# Fitting a helical minibinder to a charged face of dihydroneopterin aldolase

Arginine and lysine make an awkward landing site. Their tips are charged and well served by water, while their long stems are greasy, so a binder has to accommodate both. This site on dihydroneopterin aldolase, a folate-pathway enzyme, mixes such residues with acidic groups, exposed backbone and a short hydrophobic stretch of strand. The target came from an unclassified alphaproteobacterium, and the binder was a helical minibinder of 82 residues.

Target sequence, possibly one domain of the full protein: MIERHPEPPAQAGYTVTVRGLVLMCSIGIRRREREQKQRVRVSVDLVAAPAAAFPGDDRRRVINYEKVVAAIREIARAGHIDLCEGFAERVCAACLADPRVERVRVWVEKLDVFADAEGVGAMLERTRPASAVGDRAP

Starting binder: GRSPVEDRVDDQVQEAAERVGPALAEELLKKLVQAQRGGLPPEELLRLVERAQAEAGPEDPERRARLLLEAIDRAMREHAAQ

All structures and binding effects here are computed predictions, and experiments might disagree.

The binder approached with its N-terminal loop and its first two helices. Helix 1 passed the target's K37, M24 and R73, while helix 2 ran across the target's V22, M24 and R39 toward D112. Each mutant was built on the baseline, meaning the best design so far, and compared with it.

## Q14N/R37H

The binder's Q14, in helix 1, hydrogen-bonded to the backbone of target M24. Its R37, in helix 2, lay against target D112 and bonded to that residue's backbone, close to the like-charged target R32.

Predicted binding was sharply reduced by the pair, and the mutant could not be placed reliably on the target. Both replacements are shorter and may have fallen short of their backbone partners, but their effects could not be separated.

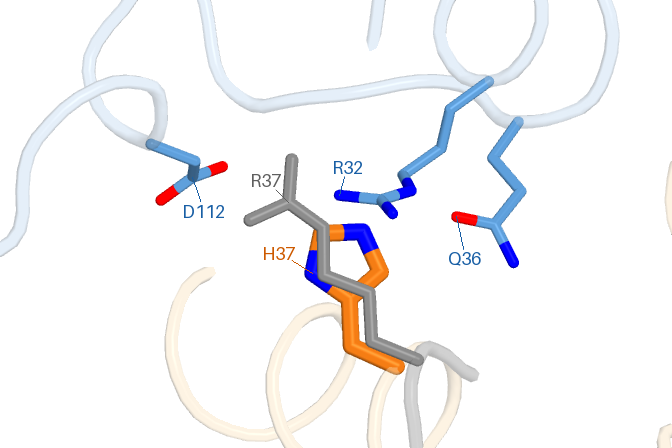
R37H near target R32, Q36 and D112, with the old side chain in gray, the new one in orange and target residues in blue. Each close-up shows one of several predicted models, with close polar atoms joined by dashes; some don't hold up in repeat predictions, and the text doesn't count them.

## L29E/V33Y

These mutations changed the hydrophobic face of helix 2. Binder L29 rested on the target's V22, M24 and R39, and V33 on its M24, Q38 and D112.

Together they were predicted to destabilize the complex severely, and no dependable binding mode emerged. Glutamate would bring a charge onto a greasy surface, and tyrosine might crowd a space that fitted valine. Either could have been responsible.

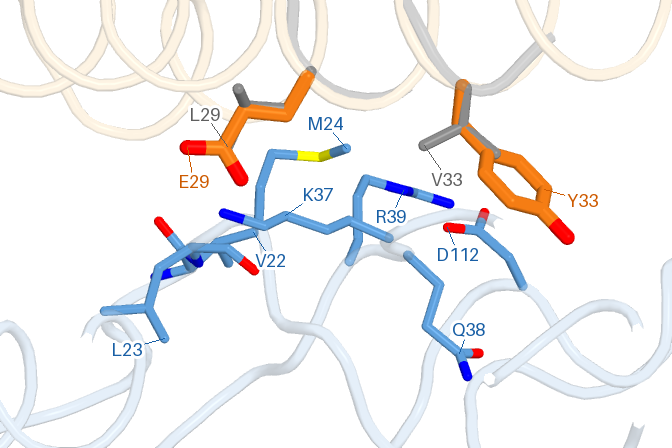
L29E/V33Y laid onto the baseline's pose, with target V22, L23, M24, K37, Q38, R39 and D112.

## L29S

Here binder L29 alone was changed, exchanging the leucine that covered target V22, M24 and R39 for a small, polar serine.

Predicted binding fell steeply, and the binder's position became uncertain. Serine probably left the hydrophobic strand uncovered, since it offers little carbon to bury against valine and methionine.

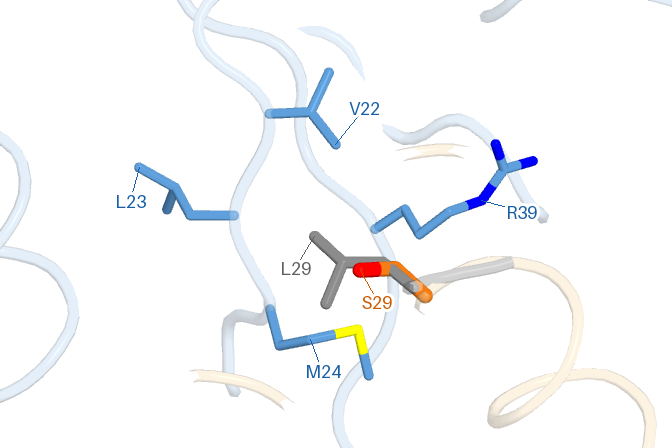
L29S beside target V22, L23, M24 and R39.

## L29Q

Glutamine is much closer in size to the binder's L29, and in principle could span the same target V22, M24 and R39.

This mutant, too, was predicted to destabilize the complex greatly, with no trustworthy docking arrangement. Restoring bulk was evidently not enough. Taken with serine, the result suggested that position 29 needed nonpolar character, as an amide is costly to strip of water without a partner.

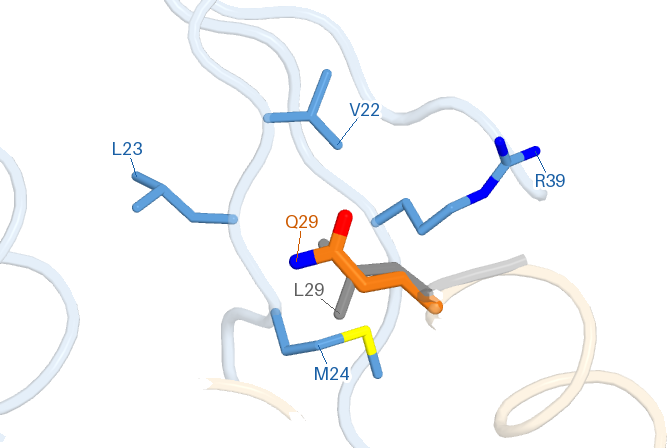
L29Q with target V22, L23, M24 and R39.

## E26K/R37E

Two charges on helix 2 were reversed. Binder E26 had formed a salt bridge with target R39, and R37 had held the backbone of target D112.

The reversal left predicted binding far weaker and the complex poorly defined. Lysine would face a positive arginine, while glutamate would sit near a negative aspartate and lack arginine's hydrogen-bond donors. Both are plausible penalties, and this mutant did not distinguish them. The starting design remained the baseline.

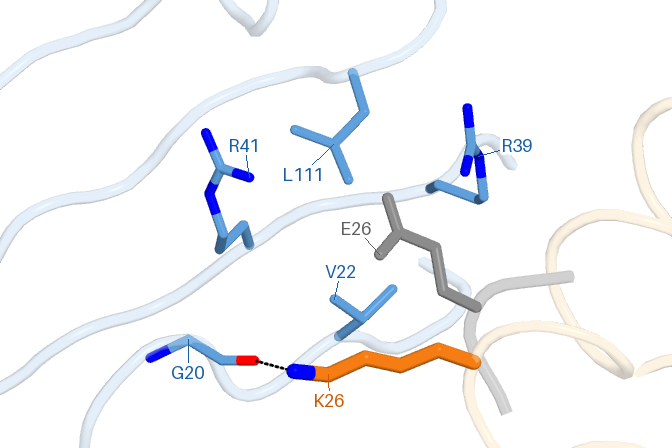
E26K among target G20, V22, R39, R41 and L111.

## R37N

Binder R37 was next mutated by itself. Asparagine would remove the positive charge near target R32, along with much of the length that reached target D112.

Predicted binding was reduced. N37 hydrogen-bonded to target Q36 and no longer engaged D112, and the binder's own Q36 lost its backbone hydrogen bond to target Q36. The contact with D112 was apparently worth more than the new bond and any relief from repulsion.

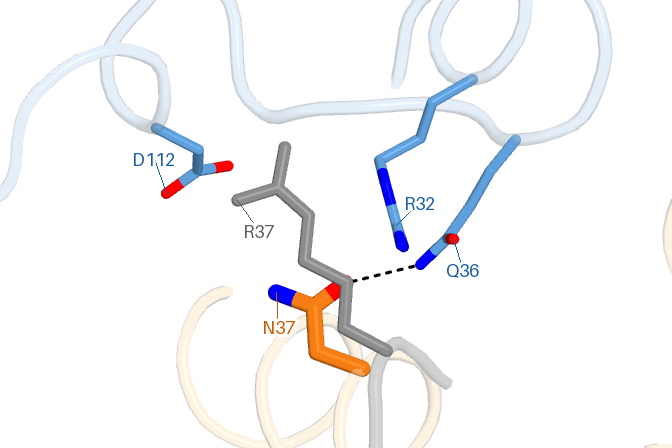
R37N with target R32, Q36 and D112.

## E18Q

On helix 1, binder E18 leaned against target R73 and formed a salt bridge with it. Glutamine keeps the shape and removes the charge.

Predicted binding was essentially unchanged, and the baseline kept E18. Q18 still lay against R73 without the salt bridge, which suggested that the charge pair contributed little. Water often competes well for such pairs at a protein surface.

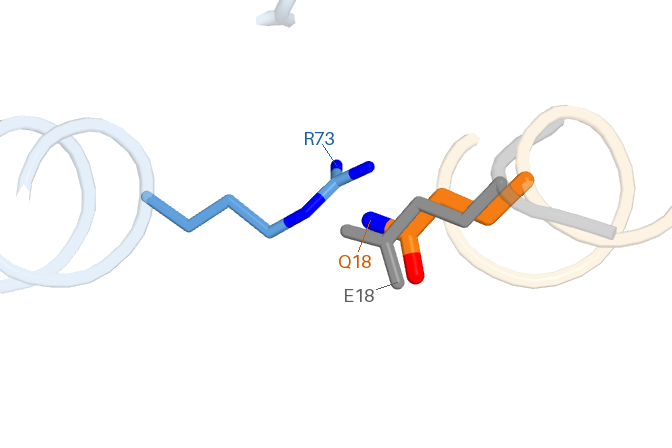
E18Q next to target R73.

## D10Y

The binder's D10, earlier in helix 1, touched target K37 without forming a salt bridge. The mutation put a large aromatic ring in its place.

Tyrosine was predicted to stabilize the complex, and the mutant became the baseline. Y10 contacted both M24 and K37 of the target and hydrogen-bonded to the K37 backbone. The ring probably buried methionine and the lysine stem while its hydroxyl supplied a polar anchor.

There were costs on the binder's helix 2. E26 lost its salt bridge to target R39, L32 left target M24, and Q36 lost its backbone bond to target Q36.

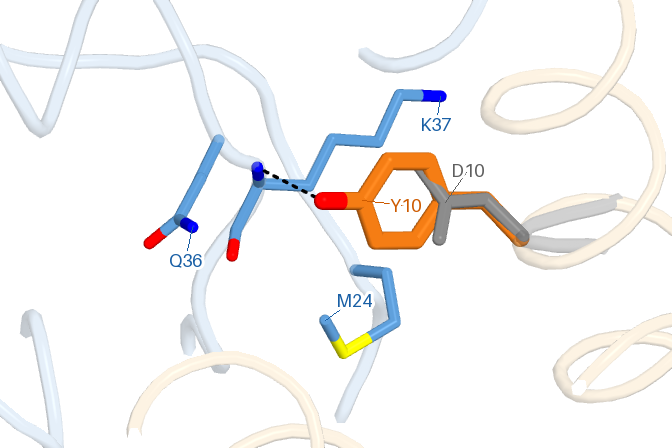
D10Y with target M24, Q36 and K37.

## E26N

In the new baseline, binder E26 only grazed target R39. It was replaced with the shorter, neutral asparagine.

Predicted binding improved, so E26N was carried forward alongside D10Y. N26 hydrogen-bonded to R39, and binder L29 extended its contacts to target L23. A compact amide may have suited this spacing better than a long carboxylate that was no longer paired, letting the helix settle against the strand.

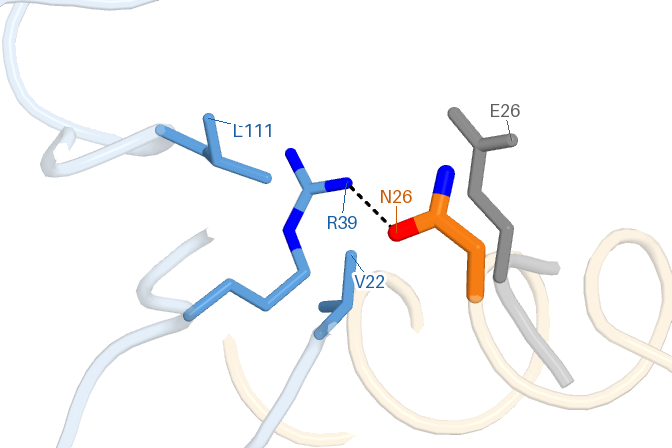
E26N near target V22, R39 and L111.

## R37K

Binder R37 now lay against both R32 and D112 of the target and still bonded to the D112 backbone. Lysine preserves the charge and most of the reach.

The swap was predicted to destabilize the complex and was not kept. K37 on the binder retained the backbone hydrogen bond but lost the close fit against R32 and D112. Arginine's broad, flat guanidinium group probably provided contact surface that neither lysine nor asparagine could match.

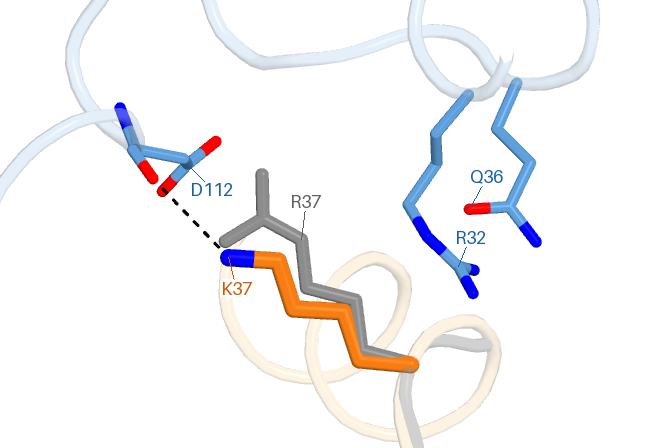
R37K with target R32, Q36 and D112.

## D7E/Q36M

Binder D7, in helix 1, had no lasting contact with the target. Binder Q36, in helix 2, only brushed the target's Q36 and K37.

With both mutations, predicted binding was improved, and both entered the baseline. E7 formed a salt bridge with target K37, and M36 made a backbone hydrogen bond to target Q36. Binder R2 also gained a bond to the backbone of target R34, and V33 regained contact with target Q38.

Glutamate's extra methylene plausibly brought its charge within reach of the lysine. The bond at position 36 did not directly involve the methionine side chain, and the gain could not be assigned to either mutation alone.

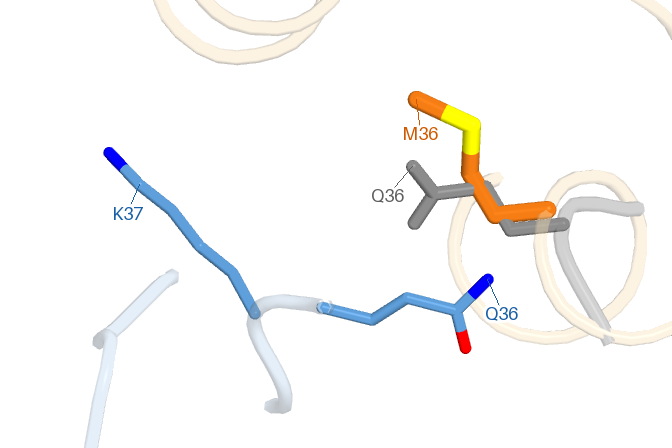
Q36M beside target Q36 and K37.

## A23E

The binder's A23, in helix 2, made no persistent contact with the target. Glutamate added length and a negative charge.

The mutation made no appreciable difference to predicted binding, so alanine stayed. E23 did not engage the target either, and was presumably too distant to benefit from its positive residues.

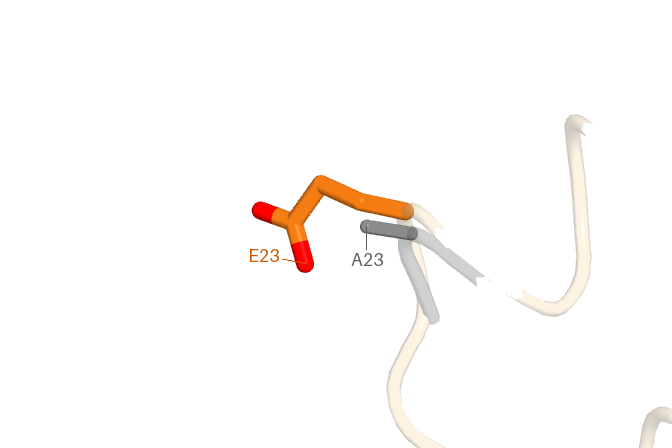
A23E, with no target residue close enough to be drawn.

## E50R

Binder E50 sat in helix 3, clear of the target. Arginine reversed its charge.

Again predicted binding was about the same, and the baseline stood. R50 also found no partner on the target, which suggested that charge away from the interface mattered little here.

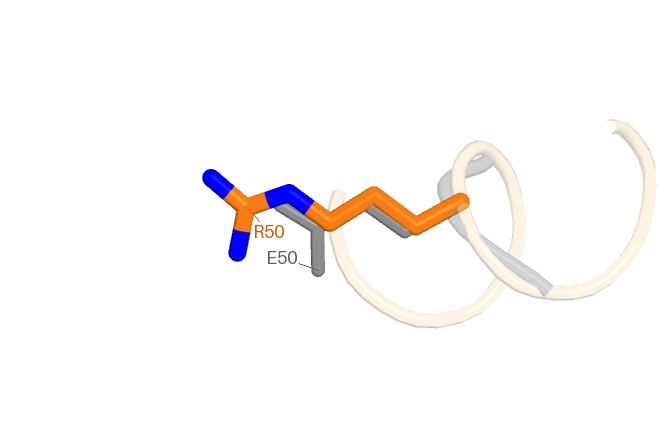
E50R, which has no target residue near enough to show.

## Q14I

Binder Q14 rested on target L23 while hydrogen-bonding to the backbone of M24. Isoleucine offered these hydrophobic neighbors a purely nonpolar side chain.

The result was a large reduction in predicted binding. I14 touched M24, but both the backbone bond and the L23 contact disappeared. An exposed strand backbone needs a polar partner even when its side chains are greasy, and isoleucine likely covered it without supplying one. The shorter asparagine tried earlier might have missed the same bond, although that mutant also carried R37H.

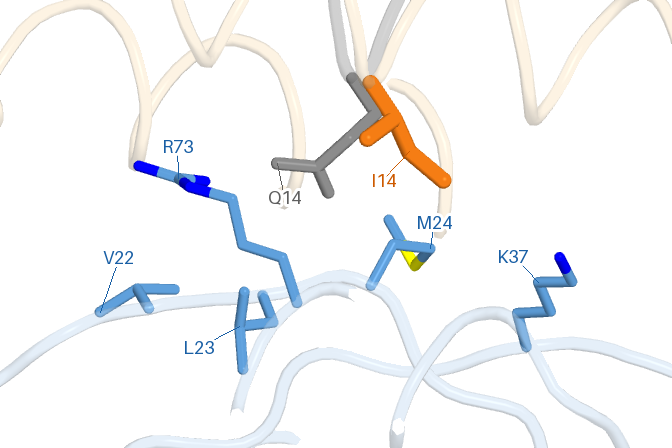
Q14I with target V22, L23, M24, K37 and R73.

## E7K

This mutation reversed the charge of binder E7, the salt-bridge partner of target K37.

Lysine was predicted to destabilize the complex, and E7 was retained. K7 made no stable contact, and binder R2 lost its hold on the target's R34 backbone and E35. The acid may therefore have helped position the N-terminal loop as well as pairing with K37. Because lysine also introduced repulsion, this did not settle how much D7E had contributed earlier.

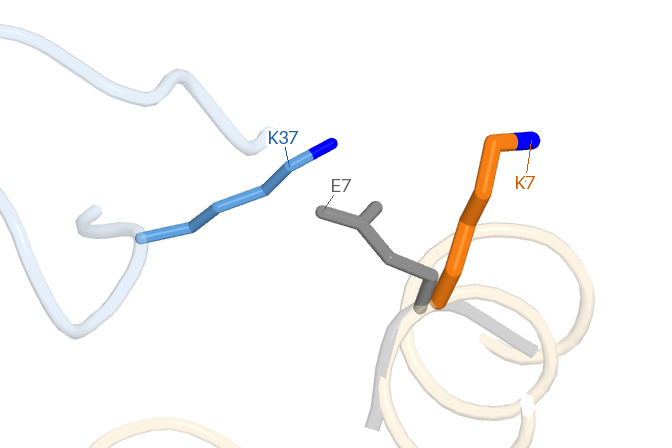
E7K near target K37.

## K30L

Binder K30 lay against target R39, placing like charges close together. Leucine offered contact without the charge.

Predicted binding was effectively unchanged, leaving K30 in the baseline. L30 still met R39, while binder V33 lost contact with target Q38. Either the repulsion had been mild, or its removal was offset by the poorer fit nearby.

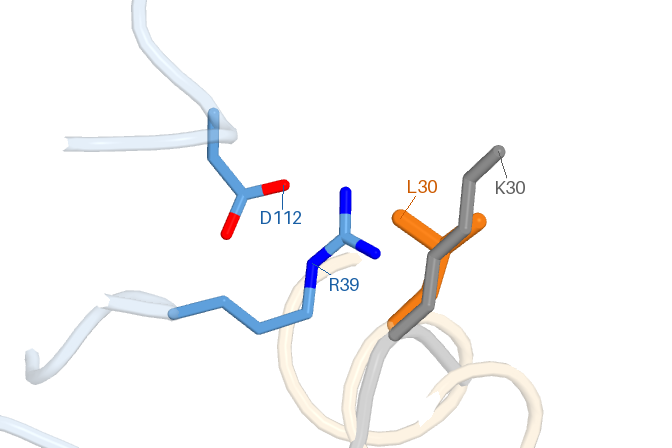
K30L with target R39 and D112.

## Q14E/N26R

Both binder residues were hydrogen-bonding amides. Q14 engaged the backbone of target M24 and touched L23, while N26 engaged target R39.

Making both charged was predicted to destabilize the complex drastically, and the binder shifted on the target. E14 only skimmed target R30 and R31, and R26 had no consistent partner. Glutamate lacks glutamine's amide donor, and arginine would be repelled by R39, so either mutation could have dislodged the binder.

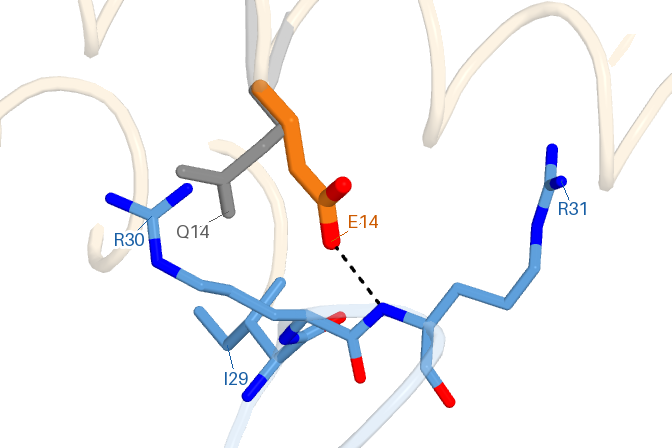
Q14E, with the baseline binder laid onto the mutant's pose, near target I29, R30 and R31.

## Y10D

This mutation restored the original aspartate at binder position 10, where tyrosine covered target M24 and K37 and bonded to the K37 backbone.

Predicted binding was greatly reduced. D10 kept only its contact with K37, and binder R2 lost its hydrogen bonds to target S26 and the R34 backbone, as well as its fit against K37. The loss exceeded the earlier gain from D10Y, perhaps because the later mutations and the N-terminal loop depended on the arrangement that tyrosine supported.

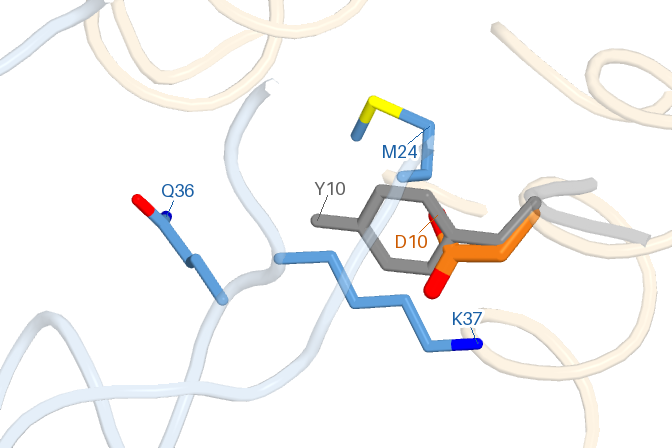
Y10D with target M24, Q36 and K37.

## The design carrying D7E/D10Y/E26N/Q36M

The best design overall combined these four mutations. Its predicted binding was greatly improved over the start, and its interface was modelled with confidence.

Final binder: GRSPVEERVYDQVQEAAERVGPALANELLKKLVQAMRGGLPPEELLRLVERAQAEAGPEDPERRARLLLEAIDRAMREHAAQ

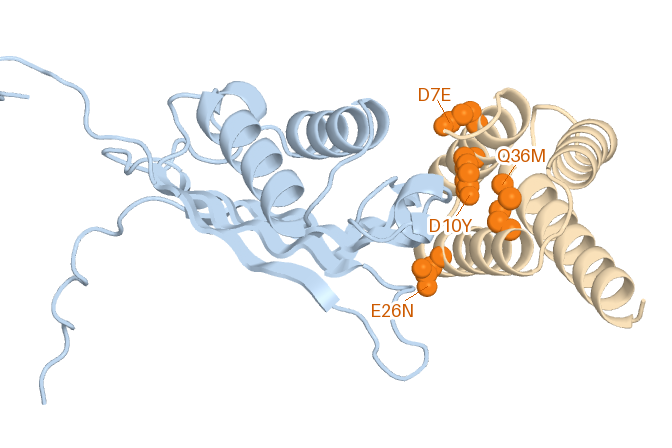
The whole final complex, with the target in pale blue, the binder in pale orange and the side chains that differ from the start as orange spheres.

## What this target wants from a binder

The predictions favored nonpolar cover for the target's V22, L23 and M24, surrounded by well-placed hydrogen bonds. On the binder, that meant leucine at 29, tyrosine at 10 to span target M24 and K37, and glutamine at 14 to meet the M24 backbone. Valine at 33 also lay on M24, though it was never mutated alone.

Around that center, the models preferred arginine at binder position 37 against target D112, asparagine at 26 for target R39, and glutamate over lysine at 7 for target K37. Binder R2 and M36 added backbone bonds, but their individual value was not tested. Positions 18, 23, 30 and 50 tolerated the substitutions tried.

The changes to avoid, by these predictions, were a polar residue at 29, a return to aspartate at 10, loss of the hydrogen-bonding side chain at 14, and lysine or asparagine at 37. Positive charge at 26 also looked risky, although it appeared only in double mutants.